Q: The target is stage 0 sporulation protein F, a two-component response regulator from Bacillota: MSEKVLIVDDQFGIRVLLKEVFEKDGYETYDASNGKLALELIEEKQPDLILLDMKIPGMDGLEILREIRNRDLNVNVIMMTAYGELEMINEAKKLGAIAHFAKPFDIDEVRRKIRTFFDS

The starting design is an 83-residue minibinder: PTRALRRAILDVKKIKQLWRFLVRMAGNNYKEAKEAMLKIYRILLKALNIYKGDKQASKFLKKEIEKFLKDAAKVLKKVKAAN

Predicted starting complex, target first:
């Protein structure tokens, strides 16, 4: 059984950092720099979990999450935020996001939460 | 500036020197450059945790982490293009 994670963030450094971490933990990991590529990878690879940055130029994280739901793509989403964005976090929760992380994220905290998700 | 902020500034200076050294040692090896980025990121997170009780130092370190991630992205793109 393959545990698949998709990372959606416009920052190359974040994508490389997280991909390196998750691959070392044994996850099949994909990354996307924008919403269009993210939606394509969701349909093609059917990841179990998506880490979705809130602030993405063009189609931002909430817009991407809305499109995921509008297309009835049944995936679990964890949001990544720059700081406590209560209104945006609440909107993401309404759209079915299961959790969120603040940046700069603690690598070991992210690893533990991802592991807990897959083990539940 | 607080004493914690002054210490954090000195620590970041040393961490940047280590980053430059690791990038030089990696050369055109993309795998080694990625490992260097991960190592430095972990060191910066450790520094943030050490100074978490001081708002000035914490704010400085969070900004330095963001700057580092942007610089690391540039370095990694150059190393990848060289291969």
């Amino acid at each position: 059984m393959s545990e698949k994670v998709l990372i959606v963030d416009d920052q190359f450094g974040i994508r490389v950092l997280l991909k390196e971490v998750f691959e070392k933990d044994g996850y099949e990991t994909y990354d996307a720099s924008n919403g269009k590529l993210a939606l394509e990878l969701i349909e093609e690879k059917q990841p179990d979990l998506i880490l979705l940055d809130m602030k993405i130029p063009g189609m931002d994280g909430l817009e991407i999450l809305r499109e995921i739901r509008n297309r009835d793509l049944n995936v679990n989403v964890i949001m990544m935020t720059a700081y406590g964005e209560l209104e945006m976090i609440n909107e993401a929760k309404k759209l079915g996001a299961i959790a969120h992380f603040a940046k700069p994220f603690d690598i070991d905290e992210v690893r533990r939460k991802i592991r807990t998700f897959f083990d539940s | 500036p607080t004493r914690a902020l002054r210490r954090a500034i000195l620590d970041v200076k040393k961490i940047k020197q280590l980053w430059r050294f690791l990038v030089r040692m990696a050369g055109n090896n993309y795998k080694e450059a990625k490992e260097a980025m991960l190592k430095i990121y972990r060191i910066l997170l450790k520094a943030l945790n050490i100074y978490k009780g001081d708002k000035q130092a914490s704010k400085f370190l969070k900004k330095e982490i963001e700057k580092f991630l942007k610089d690391a992205a540039k370095v990694l793109k150059k190393v990848k293009a060289a291969n």

Where do they meet?

A: The binder's second and third helices face a largely hydrophobic site. The target's helices contribute Phe12, Gly13, Val16, Leu17, Val21 and Ile107, along with charged Glu20, Asp108 and Arg111, and a loop adds Pro104, Phe105 and Asp106. Every structure and binding outcome here is computed rather than measured.

Q: Each trial mutates the working design, the best binder so far. Would Lys62→Met + Leu76→Trp make it bind any differently?

A: Yes, far more weakly, by prediction. On the third helix, Lys62 rests against target Pro104 and Leu76 against target Val16. The variant cannot be placed reliably on the target. Tryptophan may be too bulky, but neither mutation can be singled out.

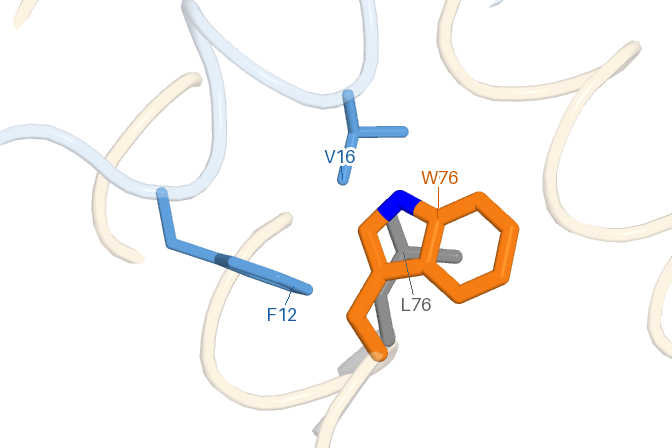
Leu76→Trp near target Phe12 and Val16, with the old side chain gray, the new one orange and target residues blue. The close-ups each come from a single predicted structure, whose polar contacts are dashed; only those that persist from model to model count as bonds in the text.

Q: If the working design acquires Lys77→Ala, which way does binding move?

A: Sharply downward, the prediction says. Lys77, on the third helix, lies against target Phe12, which alanine hardly reaches. Lysine's long hydrocarbon stem probably covers the ring, and a new contact between binder Leu45 and target Phe105 does not compensate.

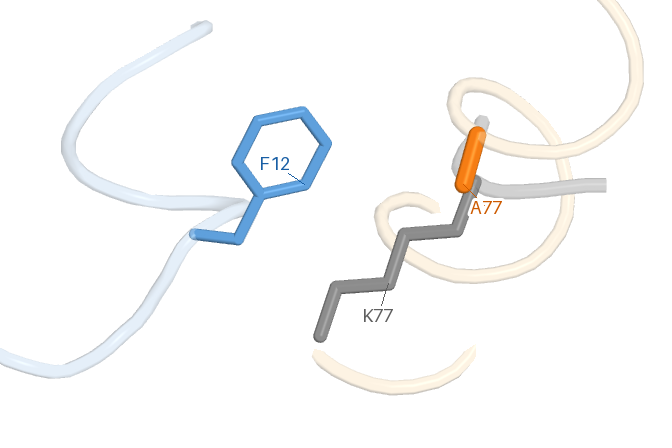
Lys77→Ala beside target Phe12.

Q: Is Met37→Ile + Tyr41→Trp predicted to be an improvement?

A: No, it is predicted to be a large step backward. On the second helix, Met37 meets target Val16 and Leu17. Binder Tyr41 nestles among target Leu17, Phe105 and Ile107 and hydrogen-bonds to the Phe105 backbone. Tryptophan is larger and lacks the hydroxyl, but there is no dependable model of this complex to show what goes wrong.

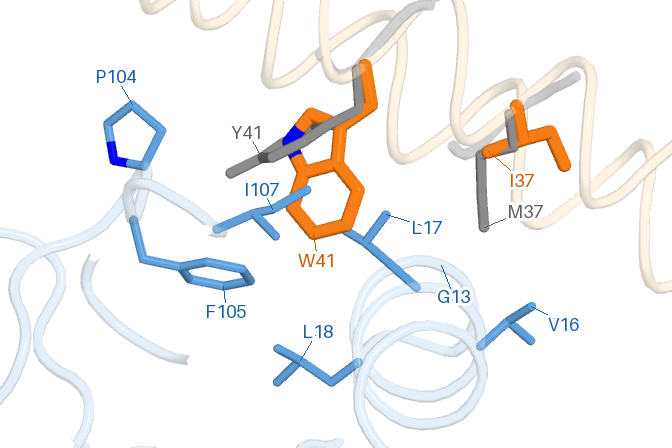
Met37→Ile + Tyr41→Trp laid onto the earlier design's pose, near target Val16, Leu17, Phe105 and Ile107.

Q: Does Met37→Ile alone leave binding intact?

A: No, it severely impairs predicted binding, and the binder's placement is again uncertain. This mutation suffices for a large loss, so the effect of Trp41 remains unknown. Isoleucine may fit against target Val16 and Leu17 less easily than flexible methionine.

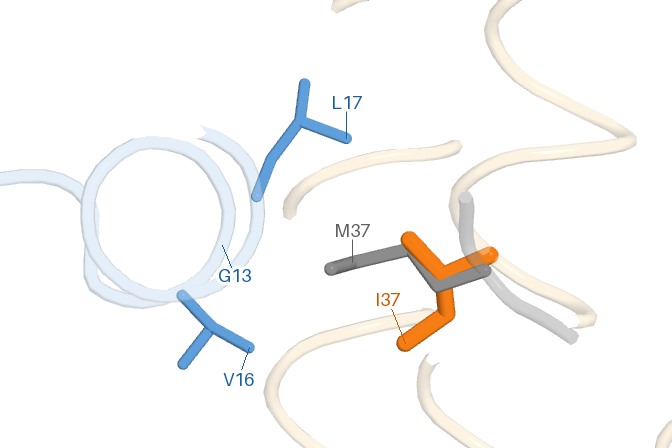
Met37→Ile near target Gly13, Val16 and Leu17.

Q: Suppose Ala73→Gly comes next. What happens to binding?

A: Predicted binding increases, and Gly73 joins the working design. Alanine at this third-helix position presses on target Phe12, whereas glycine only grazes Phe12 and Gly13. Glycine usually costs helix stability, but removing the methyl group may let the two surfaces settle together better.

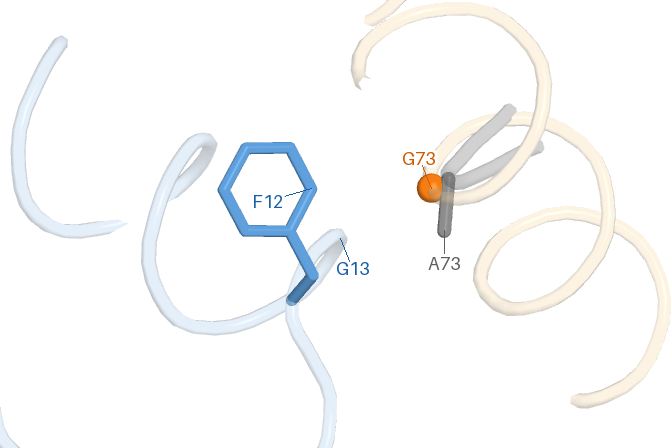
Ala73→Gly opposite target Phe12 and Gly13.

Q: Tighter or looser after Tyr30→Trp + Gly73→Tyr?

A: Far looser, in the prediction. Tyr30, on the second helix, only brushes target Phe12 and Val16, and binder Gly73 also lies near Phe12. Enlarging both could crowd that ring, though the variant has no trustworthy bound arrangement to confirm it.

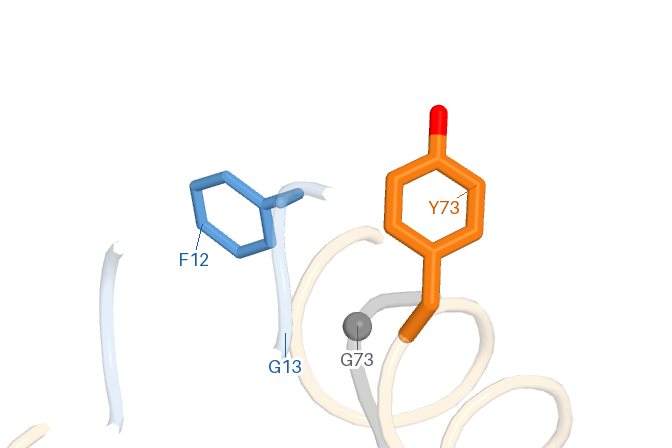
Gly73→Tyr opposite target Phe12 and Gly13.

Q: Would Ala82→Leu change how it binds?

A: No, essentially no change is predicted, so Ala82 stays. At the far end of the third helix, neither residue makes a lasting contact with the target, leaving the extra hydrophobic surface without a partner.

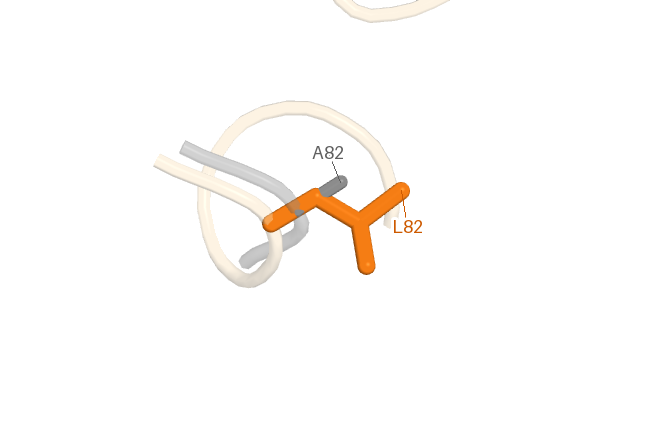
Ala82→Leu, with no target residue close enough to be drawn.

Q: Which way would binding move with Tyr41→His + Gly73→Ala?

A: Steeply downward, as computed, with no reliable placement on the target. Histidine is smaller and more polar than tyrosine, so it may lose the packing around target Leu17 and Ile107 and the hydrogen bond to Phe105. The trial also undoes the helpful glycine, so His41 cannot take all the blame.

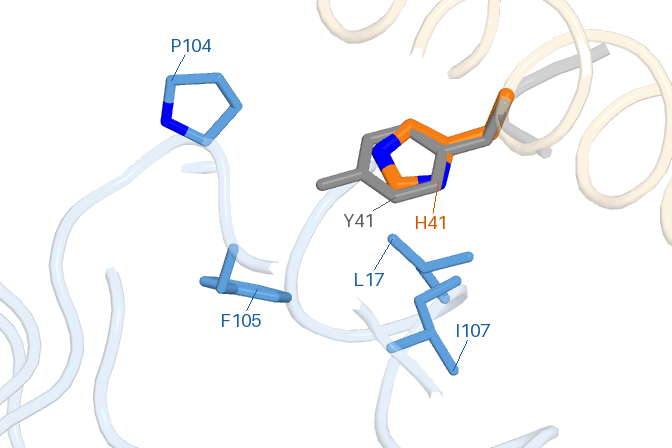
Tyr41→His among target Leu17, Pro104, Phe105 and Ile107.

Q: Is Met37→Thr + Ile65→Met expected to improve on the working design?

A: No, it is predicted to be roughly equal and is not kept. Thr37 gives up methionine's contacts with target Val16 and Leu17. On the third helix, Met65 meets target Pro104 as isoleucine does, and binder Leu45 gains target Asp106. Threonine branches near the backbone just as isoleucine does, and the contacts do not explain why this pair fares so much better than Ile37.

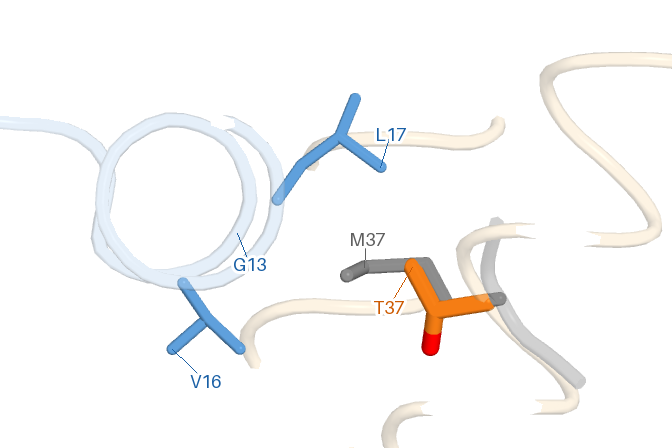
Met37→Thr near target Gly13, Val16 and Leu17.

Q: Does Arg42→Lys leave binding intact?

A: Yes, predicted binding is essentially untouched, and Arg42 stays. This second-helix arginine leans on target Ile107 and forms a salt bridge with Asp108, but sits near the target's positive Arg111. Lysine keeps only the Ile107 contact, so the lost attraction and lost repulsion may cancel.

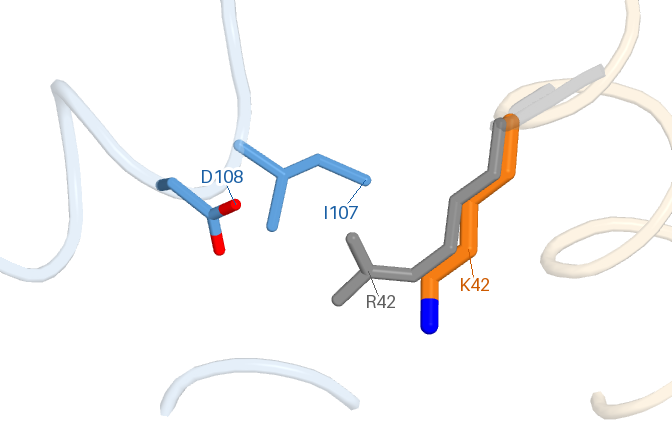
Arg42→Lys beside target Ile107 and Asp108.

Q: What happens on introducing Arg42→Tyr + Gly73→Tyr?

A: Computed binding decreases greatly, and no convincing complex emerges. Tyr42 cannot form the salt bridge with target Asp108, and Tyr73 puts a large ring where glycine skims target Phe12 and Gly13. Either or both could be responsible.

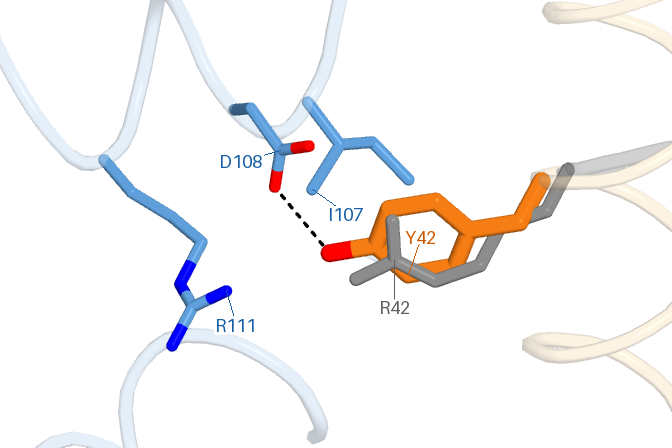
Arg42→Tyr near target Ile107, Asp108 and Arg111.

Q: Tighter or looser after Met37→Leu + Leu45→Ile?

A: Tighter, as modelled, and both enter the working design. Leu37 keeps methionine's contacts with target Val16 and Leu17 using a less flexible side chain. Farther along the second helix, position 45 shifts from target Ile107 to the loop residues Pro104 and Asp106. Either could improve the fit, so the credit belongs to the pair.

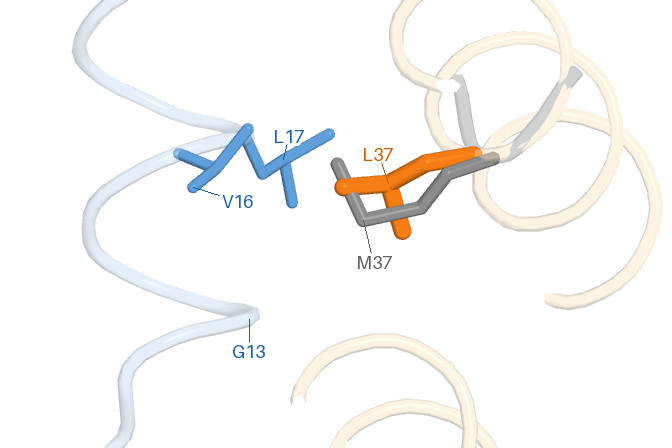
Met37→Leu near target Gly13, Val16 and Leu17.

Q: Would Gly73→Ala by itself make this design bind differently?

A: Yes, more weakly, by prediction. The methyl group again bears on target Phe12, and binder Leu38 picks up target Val21. Added contact evidently need not help, and the result supports the idea that this spot needs clearance.

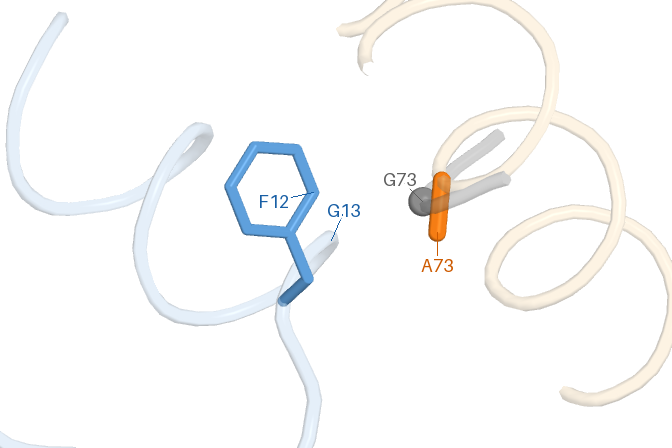
Gly73→Ala opposite target Phe12 and Gly13.

Q: And where would binding go with Glu66→Asp?

A: Probably nowhere; the prediction stays flat, and Glu66 remains. This third-helix glutamate has no consistent partner on the target, and the shorter aspartate only just reaches target Gln11. With the charge preserved and so little contact, there seems little to gain or lose.

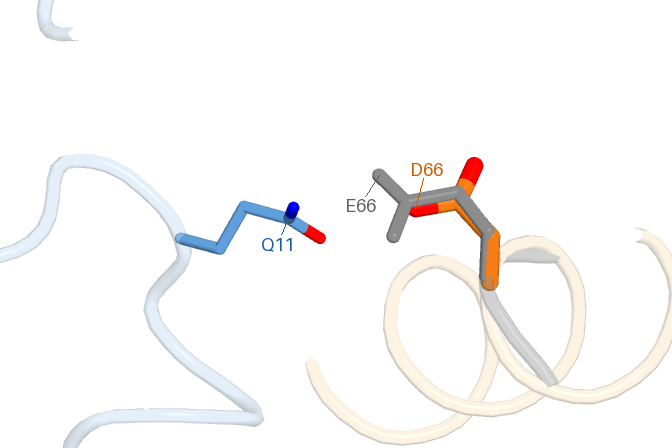
Glu66→Asp near target Gln11.

Q: Is the Gly73→Arg variant an improvement on the working design?

A: No, a large step backward in predicted binding. Arginine lies against target Phe12, which glycine only skims, while binder Lys77 loses that ring and binder Arg42 loses target Ile107. New contacts from binder Leu38 to target Val21 and binder Leu69 to target Gly13 do not make up for it. The long side chain seems to disturb how the binder sits.

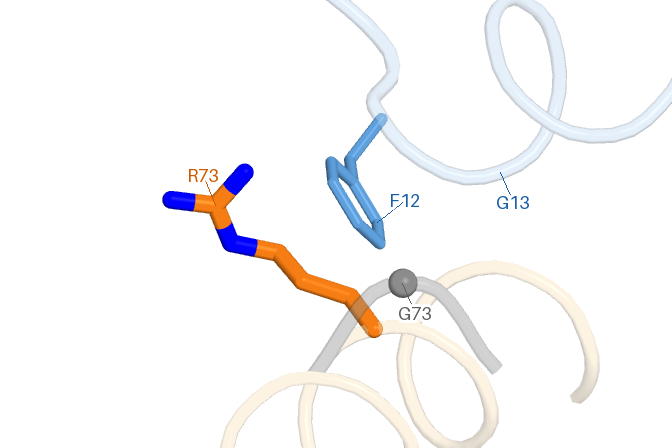
Gly73→Arg opposite target Phe12 and Gly13.

Q: Does Leu76→Val leave binding intact?

A: Yes, modelled binding is about the same, so Leu76 stays. Leucine now spans target Phe12 and Val16, while the shorter valine keeps only Phe12. Binder Leu37 trades target Val16 and Leu17 for Gly13, binder Leu38 gains target Val21, and binder Lys80 reaches target Phe12. These gains and losses may balance.

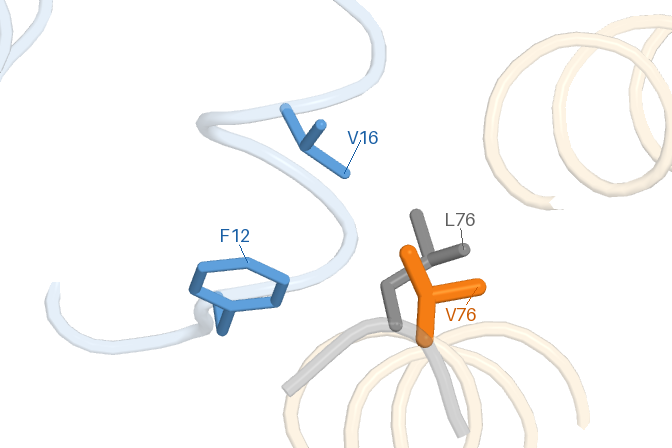
Leu76→Val near target Phe12 and Val16.

Q: What happens to binding with Leu38→Val?

A: Predicted binding increases, and Val38 joins the working design. Leucine at this second-helix position meets only target Leu17, whereas valine sits against Leu17, Glu20 and Val21. A smaller side chain touching more of the target suggests that it lets the helices lie together more snugly.

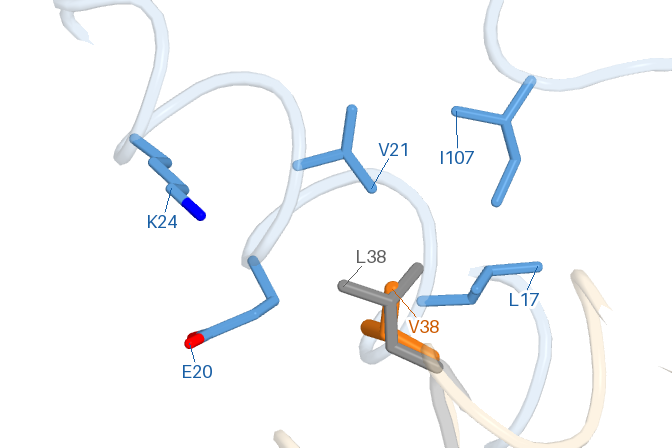
Leu38→Val near target Leu17, Glu20, Val21, Lys24 and Ile107.

Q: Which design is the best overall?

A: The one carrying Met37→Leu + Leu38→Val + Leu45→Ile + Ala73→Gly. It is predicted to bind far better than the starting design, and its interface is modelled with confidence. Its sequence is: PTRALRRAILDVKKIKQLWRFLVRMAGNNYKEAKEALVKIYRILIKALNIYKGDKQASKFLKKEIEKFLKDAGKVLKKVKAAN

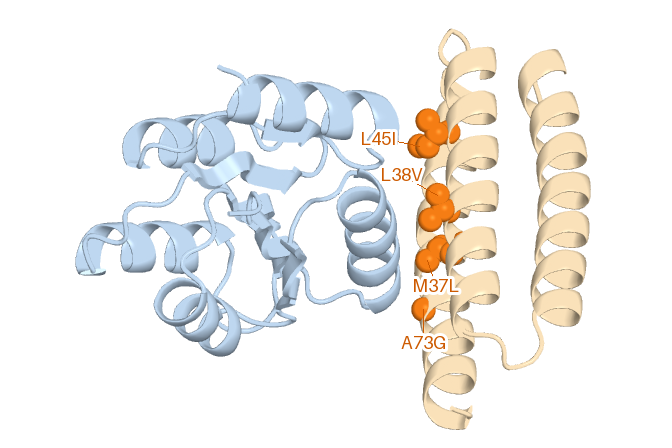
The whole final complex, with the target pale blue, the binder pale orange and the side chains that differ from the start as orange spheres.

Q: What does this target want from a binder?

A: The predictions favor a closely fitted hydrophobic face. On the binder's second helix, that means Leu37 against target Val16 and Leu17, compact Val38 against target Leu17, Glu20 and Val21, and Ile45 on the target's loop at Pro104 and Asp106. Binder Tyr41 sits between them, combining ring packing with a hydrogen bond to the target's Phe105 backbone. It looks worth keeping, though it is never mutated alone. Binder Lys34 and Arg42 add salt bridges to target Glu20 and Asp108, but lysine serves about as well at 42.

On the third helix, the predictions favor glycine at 73 to leave room for target Phe12, a long side chain such as lysine at 77 to cover that ring, and leucine or valine at 76. Binder Lys62 and Ile65 rest on target Pro104, and binder Leu69 on target Ile14.

The predictions argue against isoleucine at 37, alanine at 77, and adding a side chain at 73. Every variant that introduces an aromatic ring also fares much worse, though always alongside another mutation. Shape appears to matter more to this site than added bulk.